# Editing a nanobody against an excisionase-like protein

The target is an excisionase-like domain-containing protein from Burkholderiales. The site combines helical residues, a neighboring loop and the charged end of the chain.

Target sequence: MECRYCHRQKVAAMSAVLPQKMPRLVPIAEWAKIVFGEHAPCGNTLRRWTHEGRISPQPKRVGNNYFVPPSAEYRGD

Starting nanobody: QVQLQESGGGLVMTGGSLRLSCAVSGRTSSVAVIAWFRQAPGKEREFVSGMVWVVGATYSADSVKDRFTISRDKTKNTVYLQMNSLKPEDTAVYYCAADTRFTPLTVRLVSGYKYWGQGTQVTVSS

The two are predicted to dock like this:
Amino acid sequence: MECRYCHRQKVAAMSAVLPQKMPRLVPIAEWAKIVFGEHAPCGNTLRRWTHEGRISPQPKRVGNNYFVPPSAEYRGD
Amino acid sequence: QVQLQESGGGLVMTGGSLRLSCAVSGRTSSVAVIAWFRQAPGKEREFVSGMVWVVGATYSADSVKDRFTISRDKTKNTVYLQMNSLKPEDTAVYYCAADTRFTPLTVRLVSGYKYWGQGTQVTVSS
């Protein structure tokens, strides 16, 4: 059986509530690559920064991962 | 409060080298980014090179990126600008600047920096 790939199709016809438009969020690791490039720290550092309040706006936790807008900033305070 | 003090400026011949230092004091743990700017007579302050404090990422203006290197000594809260192959057009007052927030969008902008040193003069002669 051939596996269909990139199979994320919208199922719009059956939803009574349309998805609300949300700010675009990316995994915190992707944000780190955007902001720091090759110097992006490891996941443990990113989780620590999140707990220390060093990323603004505060990352949103979804399951075991953190998500931020791509425009989030690092802060030392 | 963060305080910045530049040193290492002076007179140097074309083709020579200088190393500038920026000593950082006060609430040094709050610093996110440090950069060097310069201002030649009659011109606006322009970005030279910058460094993200916690991860060592660096940025440099294209006009200096293969001649100037920003670095730091973590043990002394000091940032350096190594300037090689100096030209008369590098003559300027060099300023150290710092901020407690960092994004790539503002790293090259004067407006991205709250704290400033008083500057050190670099003069490159023929």

Numbering runs sequentially along each chain, not by an antibody scheme. All structures and binding effects here are computed from modelled interfaces, not measured. Each design edits the current lead, initially the starting nanobody, and is compared with it.

## 1. A57I

Q: The binder's A57, in CDR2, rests against the target's H39. What does isoleucine do there?

A: The edit is computed to be unfavorable. I57 adds contact with the target's F36, but the binder's V52 loses F36 and its V55 loses H39. The branched side chain may displace its neighbors.

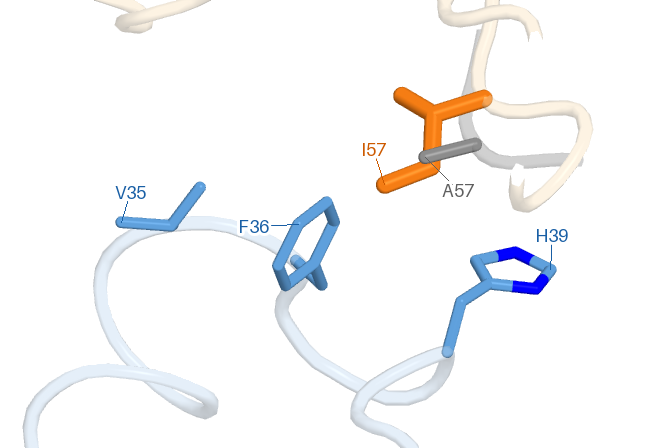
A57I beside target V35, F36 and H39, with the old side chain gray, the new one orange and target residues blue. Only one of the repeated predictions is pictured each time, with dashes for its possible hydrogen bonds; the text follows the consensus of the predictions, so the two can differ.

## 2. S30K and F102I

Q: In CDR1, S30 touches target D77. In CDR3, F102 lies against target V35 and F36 and shares a backbone hydrogen bond with Y74. How do lysine and isoleucine compare?

A: This design is predicted to bind worse. K30 meets D77 without forming a salt bridge. I102 keeps the backbone bond but swaps V35 and F36 for packing on Y74. Losing the ring may matter, though the edits come together.

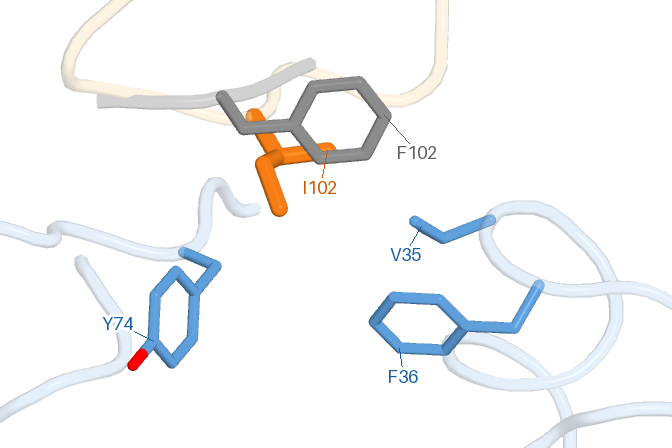
F102I with target V35, F36 and Y74.

## 3. F102Y and R108P

Q: What if F102, against target V35 and F36, gains a hydroxyl, while R108, which has no stable target contact, becomes proline?

A: The pair is computed to be favorable, and both edits enter the current lead. Y102 preserves the old contacts and adds a hydrogen bond to the backbone of V35, while P108 stays off the target. The bond is a plausible cause, but this design cannot separate the edits.

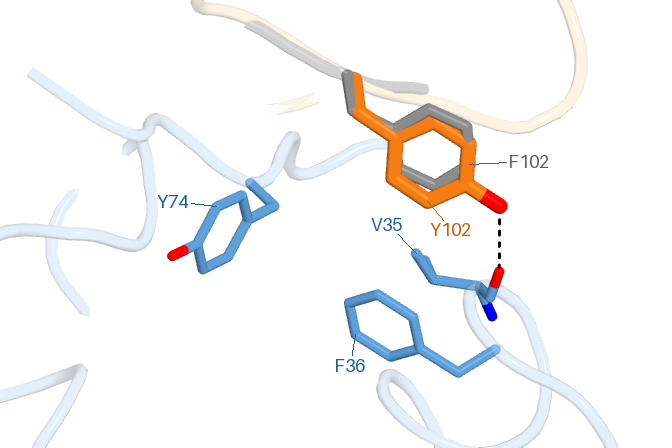
F102Y with target V35, F36 and Y74.

## 4. Y59F and T100Y

Q: The binder's Y59 grazes target V35, and T100 hydrogen-bonds to target D77 and, backbone to backbone, G76. What follows from editing both?

A: Predicted binding is about the same, so the current lead stays. F59 makes no lasting contact. Y100 keeps the G76 bond and leans on D77, perhaps replacing a hydrogen bond with comparable packing.

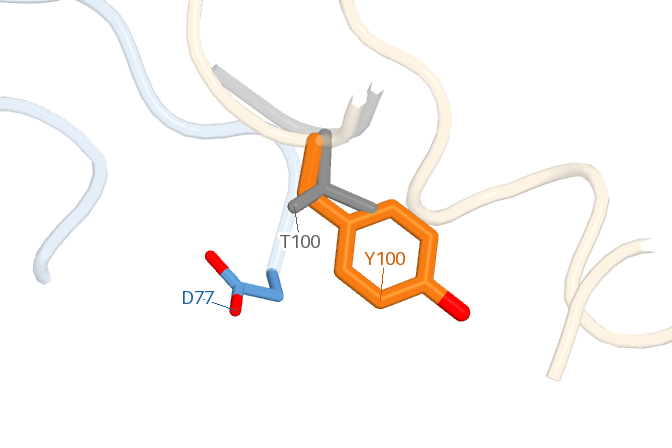
T100Y with target D77.

## 5. A57R

Q: A57 still touches only the target's H39. How does arginine fare?

A: The design is predicted to bind better and becomes the current lead. R57 touches H39 and F36 and hydrogen-bonds to the backbone of I34 and V35. Its long side chain probably delivers donors to carbonyls at the helix end, which neither alanine nor isoleucine can do.

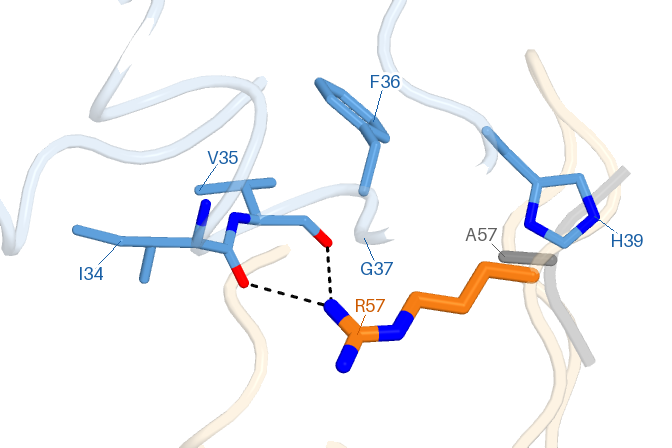
A57R with target I34, V35, F36, G37 and H39.

## 6. R57Q and R101D

Q: R57 bonds to the target backbone at I34 and V35. R101 forms a salt bridge with target E73, close to the like-charged R75. What happens when both arginines go?

A: The result is computed to be strongly unfavorable. Q57 retains packing but loses the backbone bonds. D101 pairs with R75, yet sits near the negative E73 and D77. Both lost bonds and repulsion could contribute.

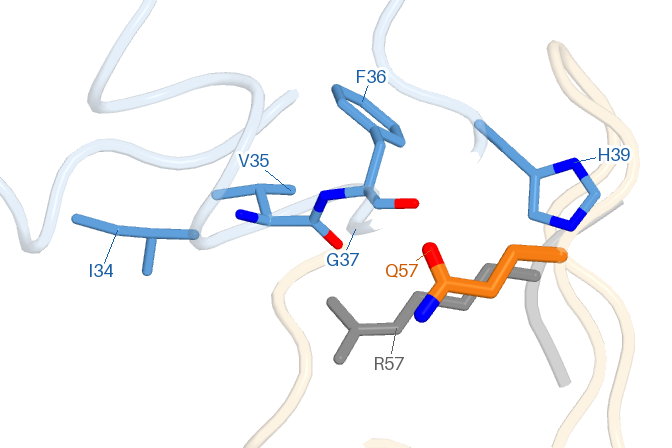
R57Q with target I34, V35, F36, G37 and H39.

## 7. G56Y and G112S

Q: The binder's G56 only brushes target H39, and G112 has no regular target contact. What comes of giving both side chains?

A: Together they are predicted to bind better, and both carry forward in the current lead. Y56 settles against H39 as R57 leaves it, and S112 remains off the interface. The ring may cover the histidine well, although S112 could help indirectly.

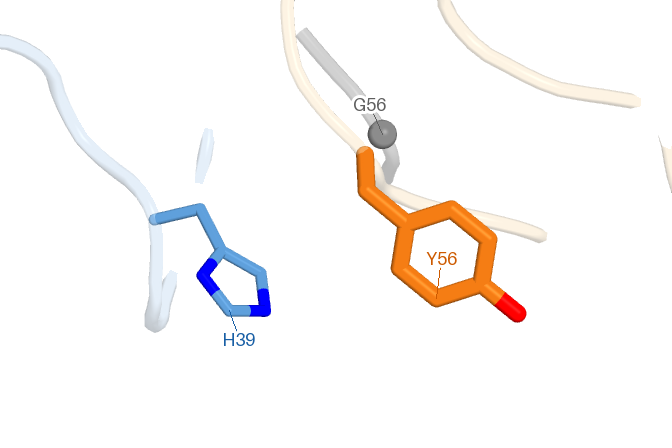
G56Y with target H39.

## 8. Y56A and Y102L

Q: Y56 covers target H39, while Y102 packs against target V35 and F36 and bonds to V35. How do aliphatic replacements perform?

A: They are predicted to bind far worse. A56 still touches H39. L102 contacts V35 and Y74 but loses F36 and the V35 bond, though the binder's Y59 now bonds to that backbone. Smaller side chains probably fill the site less well, with each edit's share unknown.

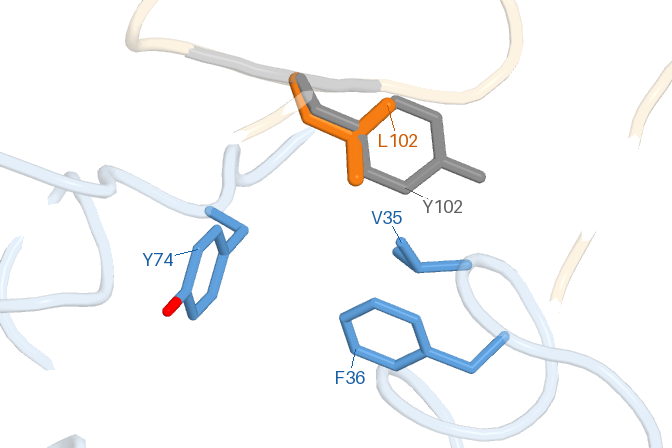
Y102L with target V35, F36 and Y74.

## 9. Y59H and T103S

Q: Y59 skims target V35, and T103 rests on target E73. What do histidine and serine change?

A: The combination is computed to be unfavorable. H59 has no persistent contact, and S103 hardly reaches E73. Threonine's methyl group may provide useful packing, but the histidine could also be responsible.

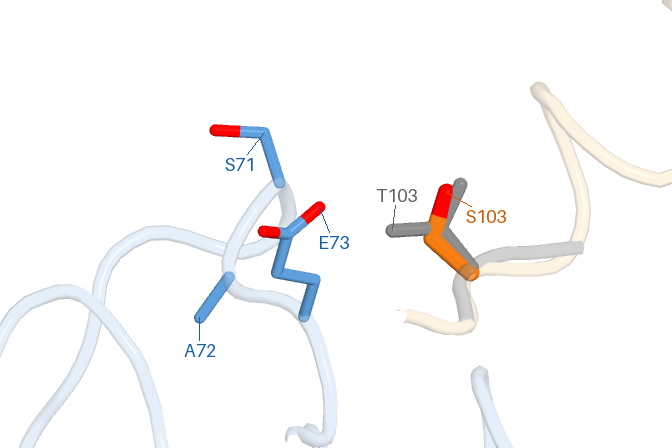
T103S with target S71, A72 and E73.

## 10. T100L

Q: T100 bonds to target G76 through its backbone, and both touches and hydrogen-bonds to D77. What does leucine do?

A: The edit is computed to be roughly neutral and is not kept. L100 loses the D77 hydrogen bond but retains the other contacts. As with tyrosine, the backbone bond survives, which may explain the tolerance.

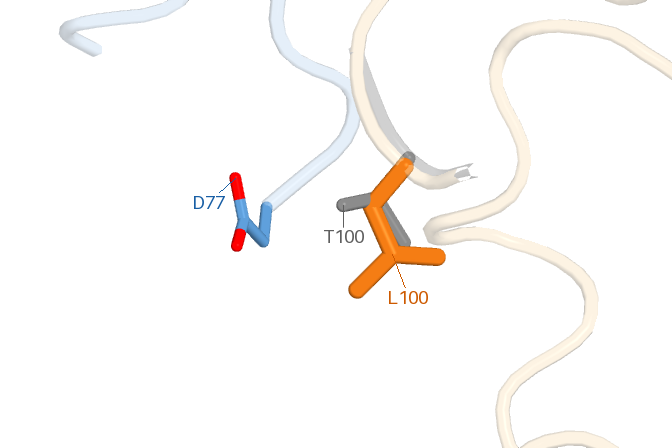
T100L with target D77.

## 11. V54T and R101N

Q: In CDR2, V54 nestles against target F36, W49 and Y74, while CDR3's R101 pairs with E73 and touches R75. How do neutral polar residues compare?

A: Predicted binding is far worse. T54 keeps only Y74, N101 loses the salt bridge and R75, and the binder's T100 lets go of D77. A hydroxyl likely suits the aromatic cluster poorly, and losing the charge may add to the cost.

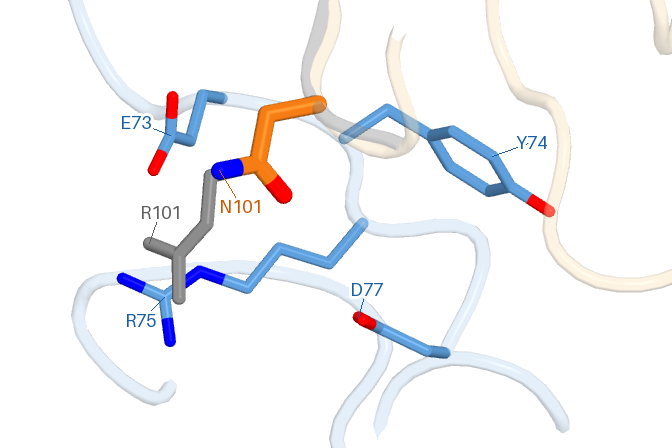
R101N with target E73, Y74, R75 and D77.

## 12. T103D

Q: The binder's T103 lies against target E73. What is the effect of aspartate alone?

A: It is computed to be highly unfavorable. D103 makes only glancing contact with S71 and E73. Lost packing and a negative charge near glutamate are plausible reasons, though these sparse contacts do not fully explain so large a drop.

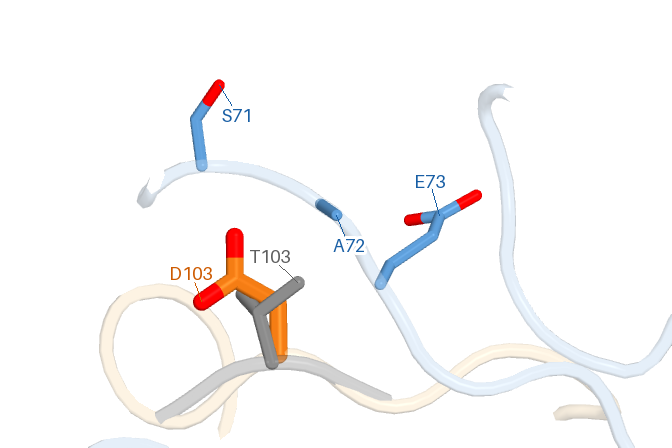
T103D with target S71, A72 and E73.

## 13. V54P and R57L

Q: V54 touches target F36, W49 and Y74, and R57 bonds to the I34 and V35 backbone. What about proline and leucine?

A: This design is predicted to bind worse. P54 loses F36, while L57 packs against F36 and H39 without the hydrogen bonds. The binder's Y56 trades its H39 packing for a backbone bond. Hydrophobic contact seems not to make up for the losses.

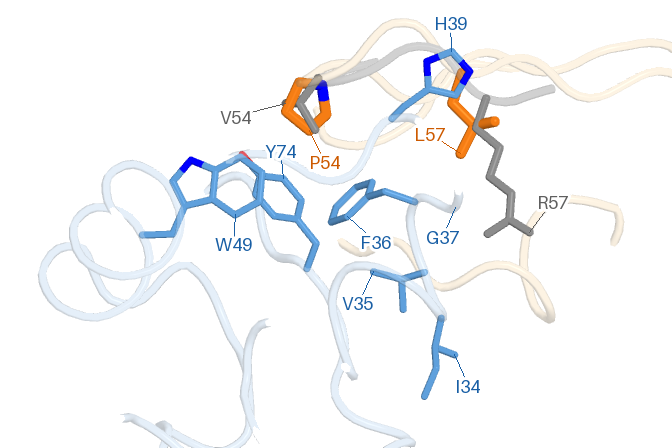
R57L and V54P with target I34, V35, F36, G37, H39, W49 and Y74.

## 14. V54L and P104V

Q: V54 meets the target's aromatic trio, and P104 sits on target V35. How do other hydrophobic residues fit?

A: The pair is computed to be unfavorable. L54 keeps W49 and Y74 but misses F36, V104 only grazes I34 and V35, and the binder's Y56 leaves H39. Shape appears to matter beyond hydrophobicity, though neither edit is isolated.

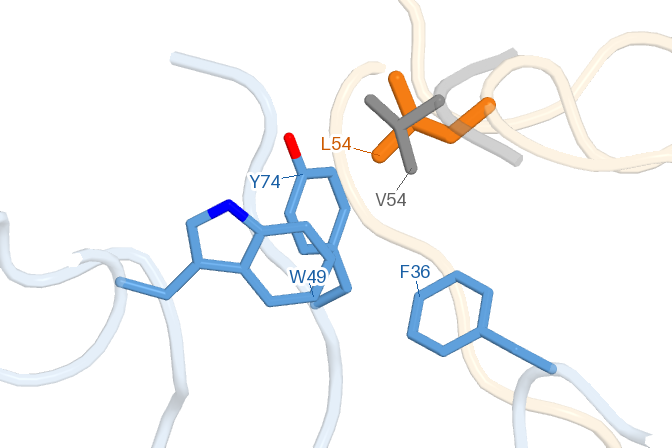
V54L with target F36, W49 and Y74.

## 15. Y102F

Q: Y102 packs against target V35 and F36 and hydrogen-bonds to the V35 backbone. What if only its hydroxyl is removed?

A: The design is predicted to bind worse. F102 keeps the packing and also touches Y74, and the binder's R101 gains a salt bridge to D77, but the V35 bond disappears. This single edit supports a real role for the hydroxyl in the model.

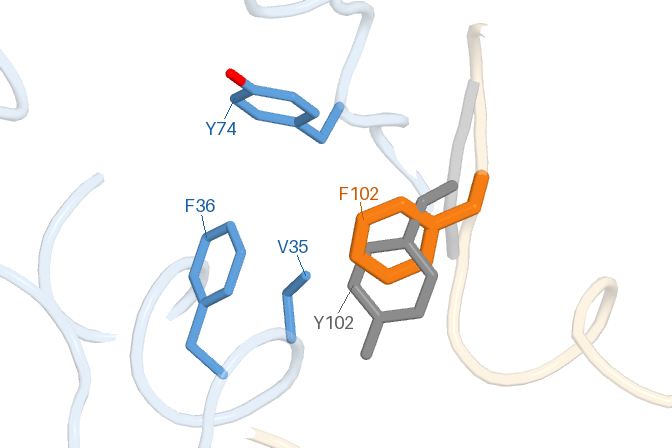
Y102F with target V35, F36 and Y74.

## 16. Y102I

Q: Y102 contacts target V35 and F36 and shares a backbone bond with Y74. How does isoleucine do on its own?

A: It is predicted to bind much worse. I102 keeps V35 packing and the Y74 bond but loses F36 and the V35 hydrogen bond. Elsewhere in the binder, Y59 bonds to V35 and Y56 leaves H39. The steeper fall than with phenylalanine suggests the ring matters too.

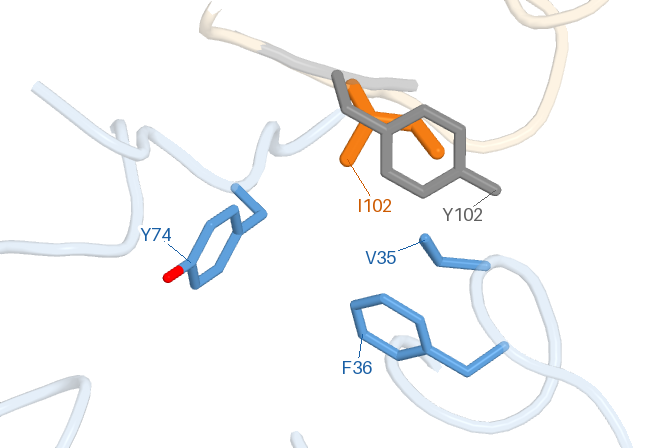
Y102I with target V35, F36 and Y74.

## What this target wants

The best overall is design 7, carrying G56Y, A57R, F102Y, R108P and G112S. It has a confidently modelled interface and is predicted to bind far better than the start.

Final nanobody: QVQLQESGGGLVMTGGSLRLSCAVSGRTSSVAVIAWFRQAPGKEREFVSGMVWVVYRTYSADSVKDRFTISRDKTKNTVYLQMNSLKPEDTAVYYCAADTRYTPLTVPLVSSYKYWGQGTQVTVSS

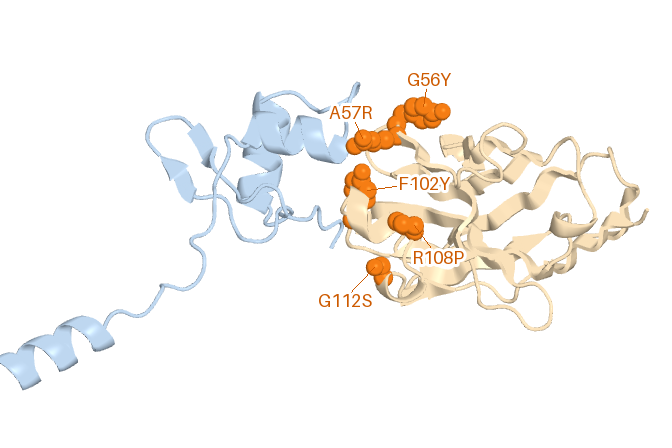
The final complex, with the target pale blue, the binder pale orange and side chains that differ from the start as orange spheres.

The predictions favor a binder that covers the target's V35 and F36 while hydrogen-bonding to the nearby backbone. The clearest evidence is for tyrosine at binder position 102, supplying ring and hydroxyl, and arginine at 57, a long donor reaching I34 and V35.

Paired edits also point to compact valine at 54 among the target's aromatics, tyrosine at 56 over H39, arginine at 101 opposite E73, and proline at 104 on V35. Threonine suits 103, while 100 tolerates varied side chains with its backbone bond intact. The predictions argue against aliphatic residues at 102, branched hydrophobes at 57, and negative charge near the target's E73, especially at binder position 103.